Student: The target is a DUF4783 domain-containing protein: MMRTFKMKDFLLLLLTISLFTFTGHTLQAQSDVTNGAKAALKSGNSRELAKYFNSSIELIVEAENVDMDKVSNAQAELILKTFFQKYPAKDFTYGHQGSSPEGLQYSTGTYQSANGSFLVYMVVKQFGGKYLIDRIDFRNQ

The starting design is an antibody Fv: VH: QVQLVQSGAEVKKPGASVKVSCKAFGYTFTGSNIHWVRQAPGQGLEWVGWINILFGLIYYAQKFQGRVTMTRDTSISTAYMELSRLRSDDTAVYYCARRKQRRRGILDSWGQGTMVTVSS VL: DIQMTQSPSSVSASVGDRVTIACQASQYIGNYLNWYQQRPGKAPQLLIYAASKLQSGVPSRFSGSGSGTDFTLTINSLQPEDFATYYCQQAYEGRLTFGGGTKLEIK

The predicted pose of the binder on its target:
């Protein structure tokens, strides 16, 4: 009687440990993207920001006349390099963070430059156990 | 003064292709997008797509996906729209239009239009 | 796609009249709404952008109002040169869509 419960308890313990470690790893990875994106935006560094992009992303940069459902990571980096050169970063601060009814993870923020201020909208999604930026908008205020 | 000058009228048979040009004057060509809009006789305006001149990015209306190609030549400040596998219902005036700088989807300057007639 | 519905499809009016033209979007588009005038045989011309902002060189008798889904173009004191077709157009998405047009005829 105790041997059968012992085996069942061991399997349940392994299941709970596996679930706990996976959940903790996922939350940490999402935090890394959020913090890394903030640092890259505060410095106006397109290469650093692009490290957190999916292989292709939705990109809106109103000041550059860009409004694309899908661009490659490399093309997004190049477009944003041009944008950051025209609008050098002074600061970036998050506003709101949350999820949509469909379960999308999103953030809003303000990108400040001496030459203008831009509303930033960013969507982070999980791809194969990895959190990546899937969309980023820079909109004129 | 901004001006967009388009190529002349074209008559085509069904199944052919047409390539319309749009030469820009009076502004920095790479500083904006060029949109293409068509109008069948007696009908309203229909958006075909746009090209970002600086980066070469394109965005087509779904109706034209697979039949339209938009290109540009920055050395001569000219945008192009090519429509393939023409049908009689592609008969229309085709306009190029410039996007207002720093404003999304506002078409502040238009070419004179190019009549494309598709008849057997 | 965001559908744009204009009403009426045509209107007859006299010089000096006040004319209103309605445009309704199938979903929320904020103030991303533009108005164009097309005179017979001519290319369209921008009148109003961002729902209410007059394009440079457009007479002050033209005005636009609305936000969200319902928009209005108003022409105060109609002039003979205002005889044209008017189109609304959304720019909320990367794809653009136009209304069906409103033809303004002089009585």
């Amino acid at each position: 009687m105790m041997r059968t419960f012992k085996m069942k308890d061991f399997l349940l313990l392994l299941l709970t440990i596996s679930l706990f470690t996976f959940t903790g790893h996922t939350l940490q990875a999402q935090s890394d993207v959020t913090n890394g994106a903030k640092a890259a935006l505060k410095s106006g560094n397109s290469r650093e920001l692009a490290k957190y992009f999916n292989s292709s992303i939705e990109l809106i940069v109103e000041a550059e006349n860009v409004d694309m459902d899908k661009v490659s990571n490399a093309q997004a980096e190049l477009i944003l390099k041009t944008f950051f050169q025209k609008y050098p970063a002074k600061d970036f601060t998050y506003g709101h963070q949350g999820s949509s009814p469909e379960g999308l993870q999103y953030s809003t923020g303000t990108y400040q430059s001496a030459n203008g201020s831009f509303l930033v909208y960013m969507v982070v999604k999980q791809f194969g156990g990895k959190y990546l930026i899937d969309r980023i908008d820079f909109r004129n205020q | 003064q901004v001006q967009l000058v388009q190529s002349g009228a074209e008559v085509k048979k069904p199944g052919a292709s047409v390539k319309v040009s749009c030469k820009a004057f009076g502004y920095t060509f790479t500083g904006s997008n060029i949109h293409w809009v068509r109008q069948a006789p007696g009908q309203g305006l229909e958006w075909v797509g746009w090209i970002n001149i600086l980066f070469g990015l394109i965005y087509y209306a779904q109706k034209f996906q697979g039949r339209v190609t938009m290109t540009r030549d920055t050395s001569i400040s000219t945008a192009y729209m090519e429509l393939s596998r023409l049908r009689s219902d592609d008969t229309a005036v085709y306009y190029c239009a410039r996007r207002k700088q720093r404003r999304r989807g506002i078409l502040d300057s238009w070419g004179q239009g190019t009549m494309v007639t598709v008849s057997s | 796609d965001i559908q744009m519905t204009q009403s009426p499809s045509s209107v007859s009016a006299s010089v000096g009249d006040r004319v209103t033209i309605a445009c309704q979007a199938s979903q929320y588009i904020g103030n991303y709404l533009n108005w164009y005038q097309q005179r017979p045989g001519k290319a369209p011309q921008l009148l109003i952008y961002a729902a209410s902002k007059l394009q440079s060189g457009v007479p002050s008798r033209f005005s636009g109002s609305g936000s969200g889904t319902d928009f209005t173009l108003t022409i105060n004191s109609l002039q003979p040169e205002d005889f044209a077709t008017y189109y609304c157009q959304q720019a909320y998405e990367g794809r653009l869509t136009f209304g069906g047009g409103t033809k303004l005829e002089i009585k």

How does it sit?

Tutor: Nothing here has been made or assayed, so structures and binding effects alike are predictions. Binder residues are marked HC (heavy chain) or LC (light chain) and numbered sequentially along each.

The heavy loops gather around a target strand. HC G31, N33, N52 and R99 hydrogen-bond to target N65, while HC W50 rests on target D67 and M68. HC F55 and L57 cover target V66 and a neighboring helix, and HC Y59 hydrogen-bonds to target D69.

Student: What happens with R to G at HC position 99 and G to S at LC position 94?

Tutor: The calculation disfavors this candidate, so the start remains the working design. No reliable pose emerges. LC G94 only grazes target D67, so losing the arginine's bonds to target N65 is a plausible cause.

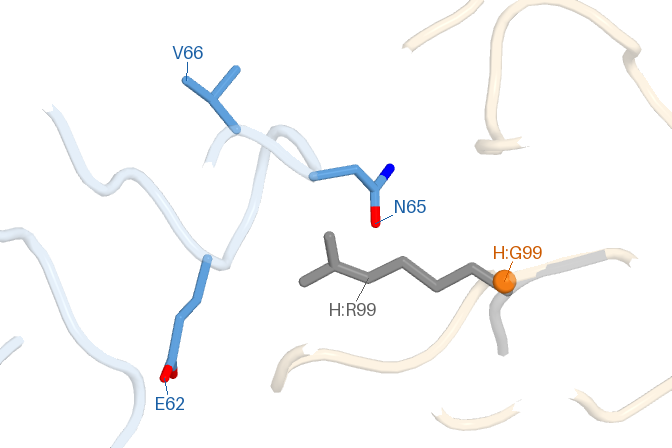
R to G at HC 99, overlaid on the earlier pose, with the old residue gray, the new orange, and target E62, N65 and V66 blue. Here and below, any dashes link polar atoms that lie close in one sampled model; only those that persist from model to model count as bonds in the text.

Student: And K to R at HC position 100 with R to G at 102, in CDR-H3?

Tutor: This is favored and becomes the working design. HC 102 gives up hydrogen bonds to target Y87 and N140, and HC R100 has no steady partner. However, HC R99 gains a salt bridge to target D67, and LC Y32 a hydrogen bond to target R139. Glycine may let the loop settle differently.

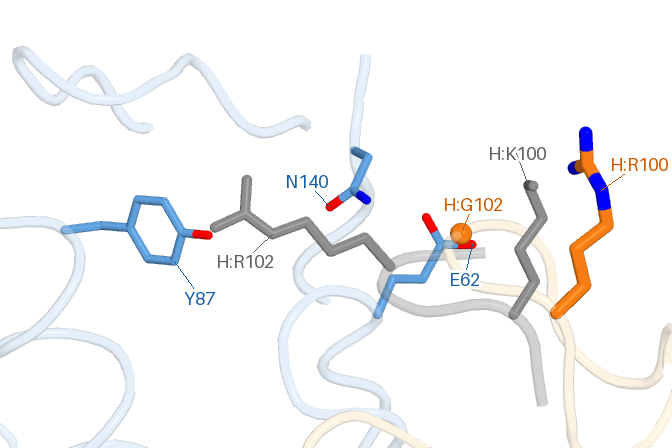
R to G at HC 102 and K to R at 100, near target E62, Y87 and N140.

Student: N to L at HC position 33 and N to P at 52?

Tutor: Strongly disfavored, with no dependable pose. Both asparagines hydrogen-bond to the target backbone around N65, which neither new side chain can do.

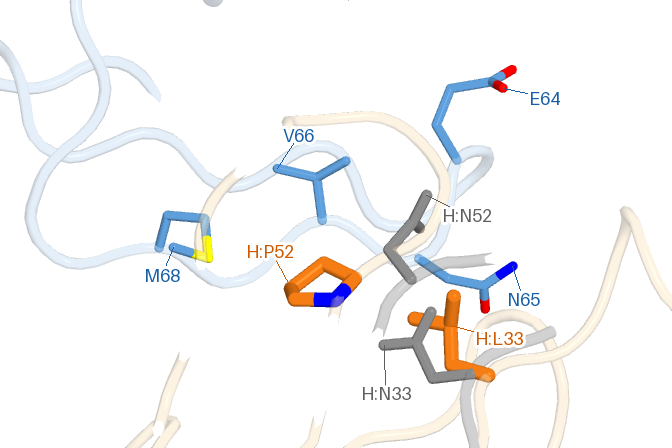
N to L at HC 33 and N to P at 52, overlaid on the earlier pose near target E64 and N65.

Student: What about L to G at HC position 57 and Y to R at LC position 32?

Tutor: The calculation heavily disfavors them, leaving the placement uncertain. Glycine removes the side chain covering target V66 and M68, while arginine might repel the tyrosine's partner, target R139.

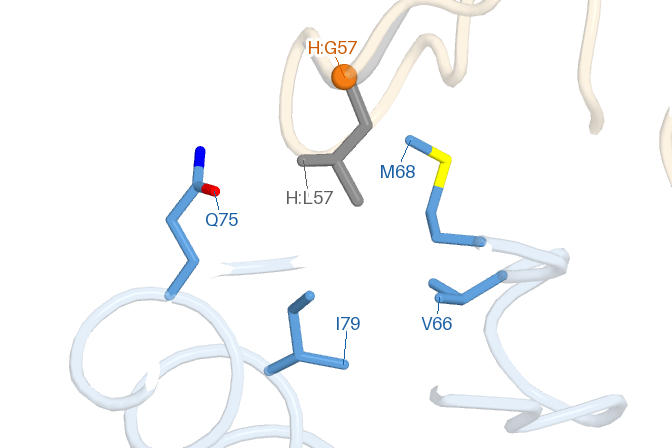
L to G at HC 57, overlaid on the earlier pose near target V66 and M68.

Student: W to T at HC position 50 and N to T at 52, in CDR-H2?

Tutor: Strongly disfavored, and the pose is unresolved. Threonine is probably too small to cover target D67 and M68 like tryptophan, and may miss asparagine's bonds to the target backbone.

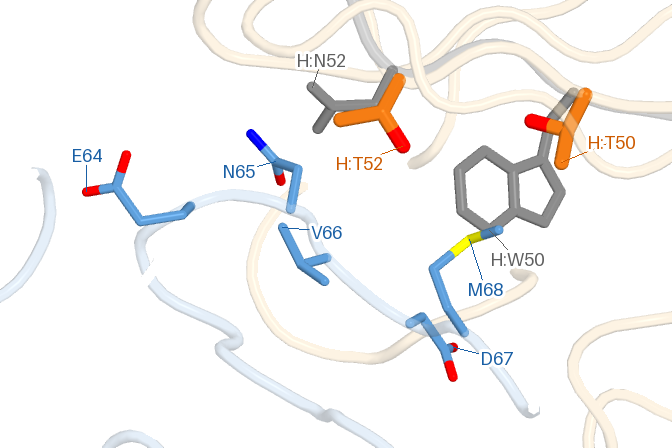
W to T at HC 50 and N to T at 52, beside target E64 through M68.

Student: In CDR-H1, S to M at HC position 32 and N to G at 33?

Tutor: This pair is sharply disfavored and cannot be placed reliably. HC S32 only brushes target N65, whereas HC N33 bonds to it. Losing that bond may matter, as may methionine's bulk.

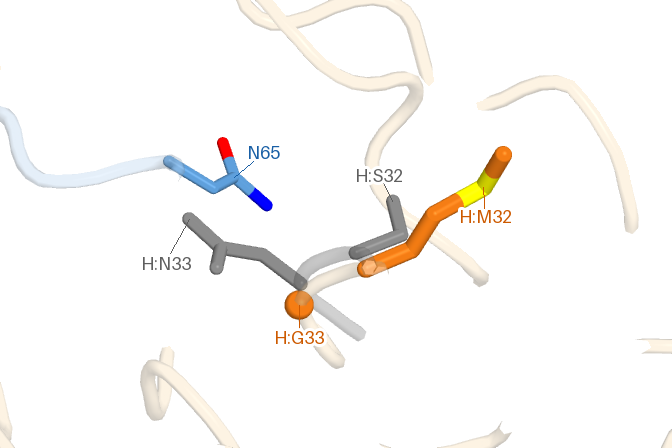
S to M at HC 32 and N to G at 33, beside target N65.

Student: N to R at HC position 33 with F to I at 55?

Tutor: Disfavored by a wide margin, without a trustworthy pose. The candidate gives up both the amide that bonds to target N65 and the ring lying against target V66, I79 and T82.

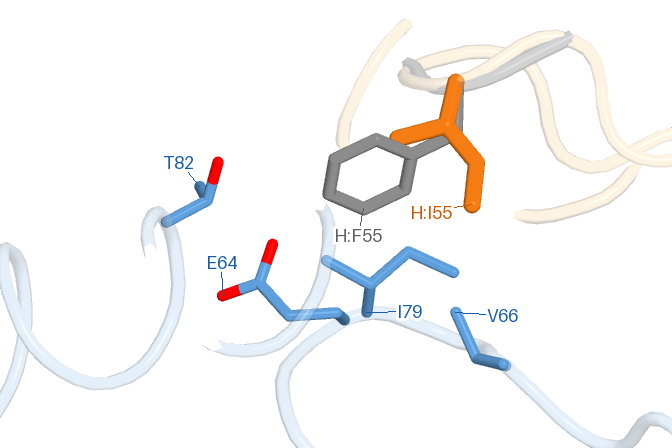
F to I at HC 55, overlaid on the earlier pose near target V66, I79 and T82.

Student: N to S at HC position 52 with F to R at 55?

Tutor: The calculation strongly disfavors this, and finds no clear placement. Serine may fall short of the target backbone, and arginine's charge seems ill suited to the largely nonpolar patch under the ring.

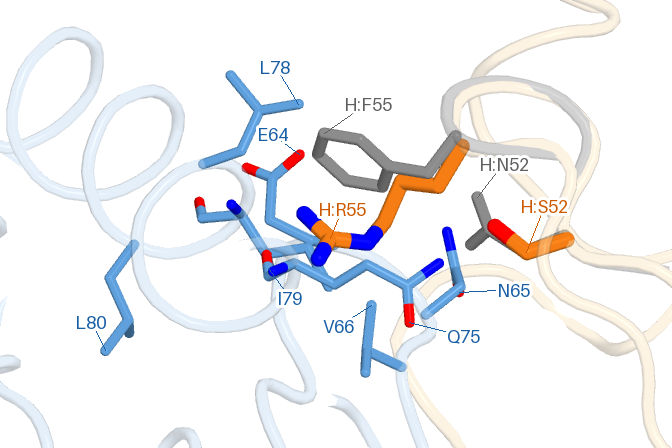
N to S at HC 52 and F to R at 55, overlaid on the earlier pose near target N65, V66 and I79.

Student: Y to T at HC position 59 with R to S at 103?

Tutor: Strongly favored, making this the working design. HC T59 loses tyrosine's bond to target D69, and HC 103 remains peripheral. HC G102 gains a backbone bond to target N65, while hydrogen bonds from HC R99 to target N65 and LC Y32 to target R139 disappear. These contacts do not readily explain the gain; less crowded positive charge in CDR-H3 might.

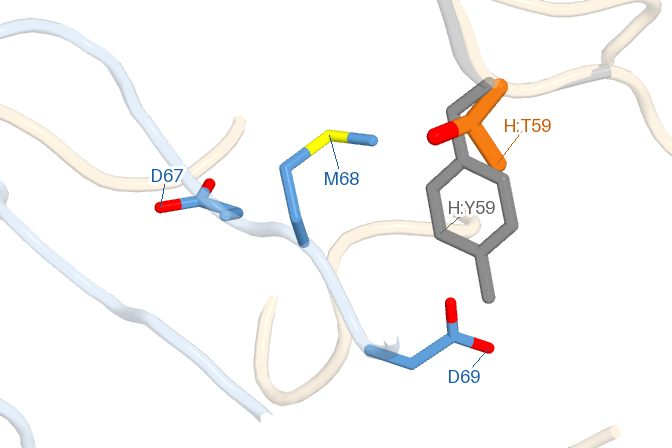
Y to T at HC 59, beside target D67, M68 and D69.

Student: G to D at HC position 31, with T back to Y at 59?

Tutor: The calculation strongly favors the pair, and both carry forward. HC D31 keeps the backbone bond to target N65. Where threonine only skims target M68, tyrosine lies against it and bonds to target D69's backbone and side chain. This suggests the previous gain owes more to HC S103, though neither replacement is isolated.

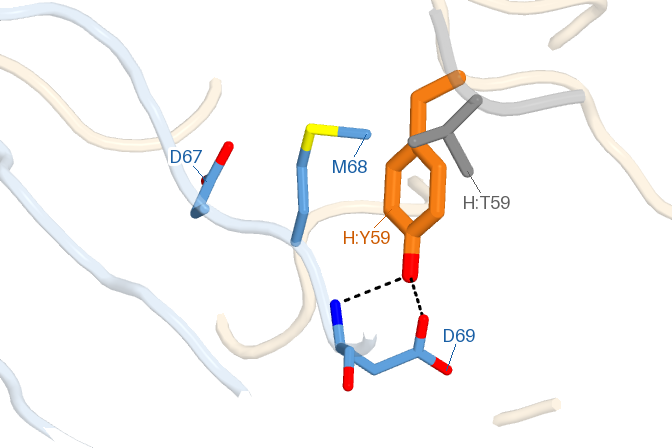
T to Y at HC 59, beside target D67, M68 and D69.

Student: F to L at HC position 55 and R to G at 100?

Tutor: Heavily disfavored, with an uncertain pose. Leucine may not span target E64, V66, I79 and T82 as the ring does. HC R100 has little contact, but glycine could loosen its loop.

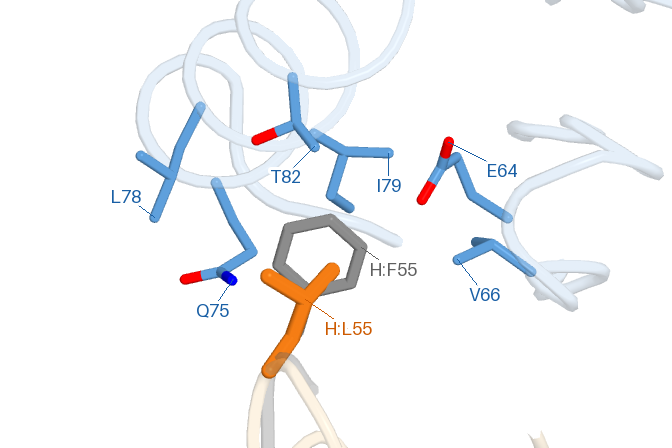
F to L at HC 55, overlaid on the earlier pose near target V66, I79 and T82.

Student: How about L to T at HC position 57 and R to Q at 99?

Tutor: This candidate is strongly disfavored. Threonine keeps target Q75 but loses the nonpolar V66, M68 and I79. Neutral glutamine loses the salt bridge to target D67, and HC R104 switches to that residue from target E62.

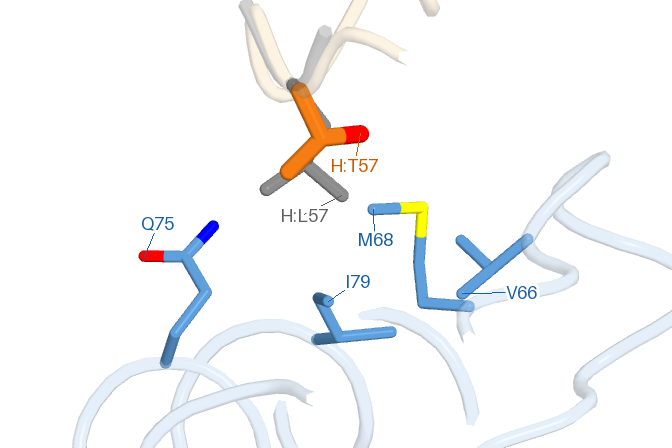
L to T at HC 57, near target V66, M68, Q75 and I79.

Student: D to Q at HC position 31 and Q to L at 101?

Tutor: Sharply disfavored. HC 31 loses its backbone bond to target N65, and leucine cannot reproduce the bond from HC Q101 to target A63's backbone. The salt bridge between HC R104 and target E62 also goes.

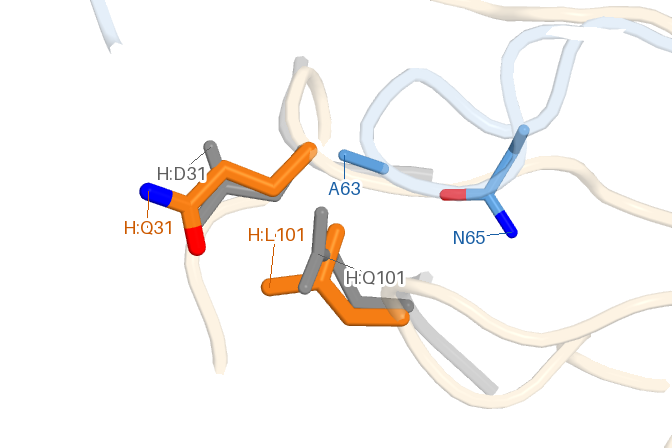
D to Q at HC 31 and Q to L at 101, near target A63 and N65.

Student: R to N at HC position 99 and R to S at 100?

Tutor: The calculation disfavors these by a large margin. HC 100 only grazes the target either way, but HC 99 loses its packing against target N65 and its bridge to D67. HC R104 picks up that bridge, apparently without compensating.

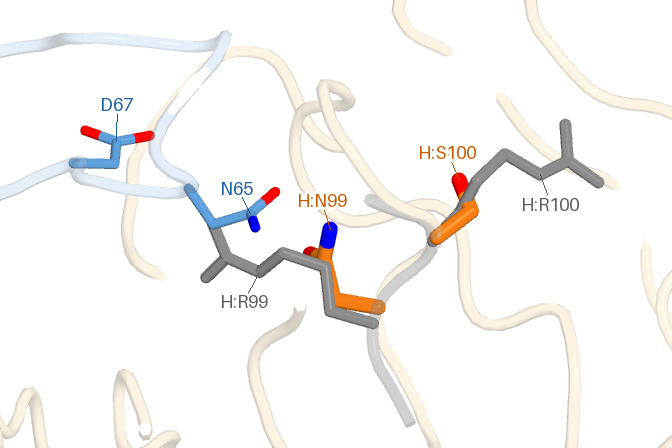
R to N at HC 99 and R to S at 100, near target N65 and D67.

Student: F to W at HC position 55 and Y to K at 59?

Tutor: Strongly disfavored. Tryptophan sits on target L78 and I79, abandoning E64, V66 and T82. Lysine forms salt bridges with target D67 and D69 but no longer covers M68, and HC R99 loses its own bridge. The new charge pairs seem not to repay those losses.

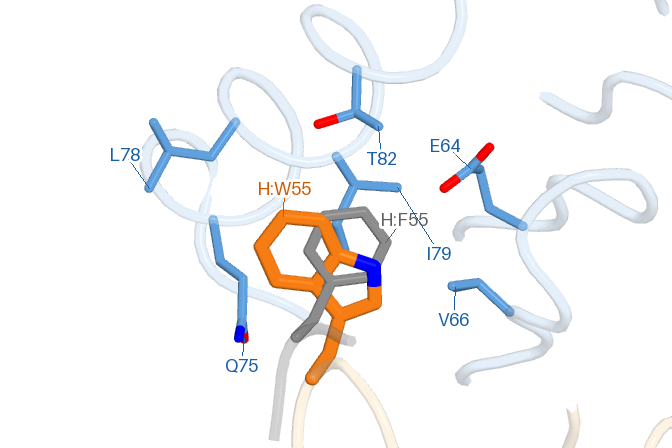
F to W at HC 55, near target V66, L78, I79 and T82.

Student: Q to K at HC position 101 and G to S at LC position 94?

Tutor: This is heavily disfavored. Serine gains a hydrogen bond to target D67's backbone, but lysine loses the one to target A63. HC L57 also leaves target I79, and HC Y59 loses its bond to target D69's backbone.

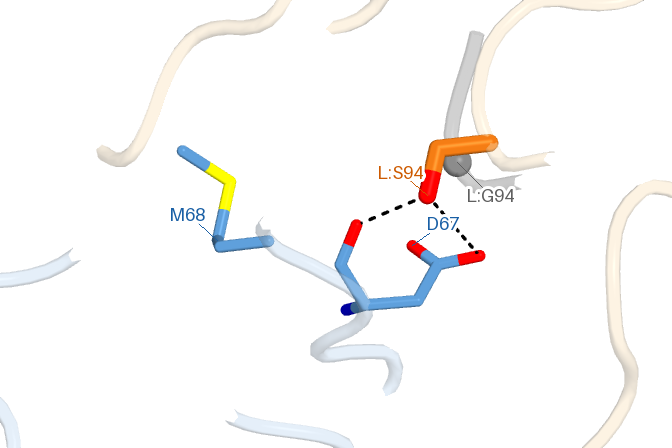
G to S at LC 94, beside target D67 and M68.

Student: W to S at HC position 50 and F to I at 55?

Tutor: Strongly disfavored, with no reliable placement. Removing both rings probably uncovers target M68 and the patch around V66 and I79.

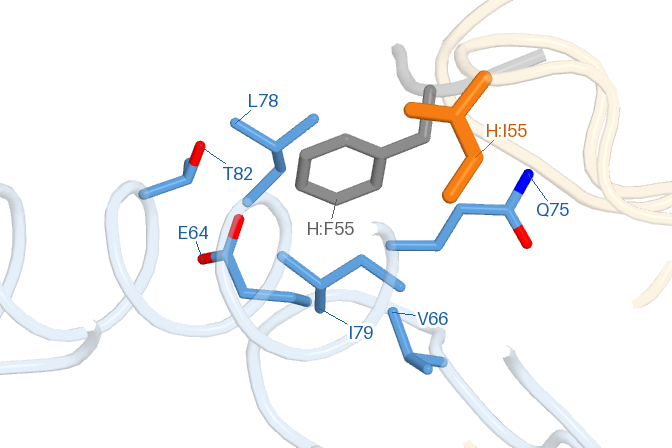
F to I at HC 55, near target V66, I79 and T82.

Student: Which design ranks highest overall?

Tutor: The working design carrying HC D31, R100, G102 and S103, with HC Y59 restored. It is strongly favored over the start, and its interface is confidently predicted: VH: QVQLVQSGAEVKKPGASVKVSCKAFGYTFTDSNIHWVRQAPGQGLEWVGWINILFGLIYYAQKFQGRVTMTRDTSISTAYMELSRLRSDDTAVYYCARRRQGSRGILDSWGQGTMVTVSS VL: DIQMTQSPSSVSASVGDRVTIACQASQYIGNYLNWYQQRPGKAPQLLIYAASKLQSGVPSRFSGSGSGTDFTLTINSLQPEDFATYYCQQAYEGRLTFGGGTKLEIK

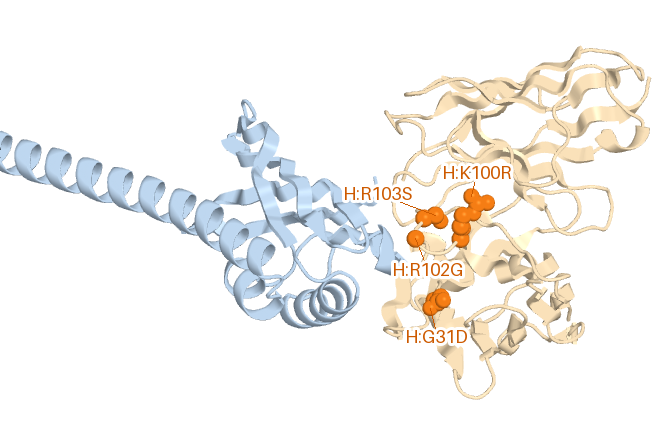
The final complex, with the target pale blue, the binder pale orange, and side chains differing from the start as orange spheres.

Student: So what does this target want from a binder?

Tutor: The predictions favor hydrogen bonds along the target backbone from A63 to N65, supplied by the amides of HC N33, N52 and Q101. Beside these, they favor broad nonpolar cover: HC W50 on target M68, with HC F55 and L57 over target V66 and I79. HC Y59 suits target M68 and D69 by combining a ring with a hydroxyl, and the long, positive HC R99 reaches target D67. Small residues at HC 102 and 103 appear preferable to arginines.

They argue against removing those amides, shrinking the nonpolar side chains, neutralizing HC 99, or making HC 55 larger or charged. Since the replacements come in pairs, each single-position preference remains an inference.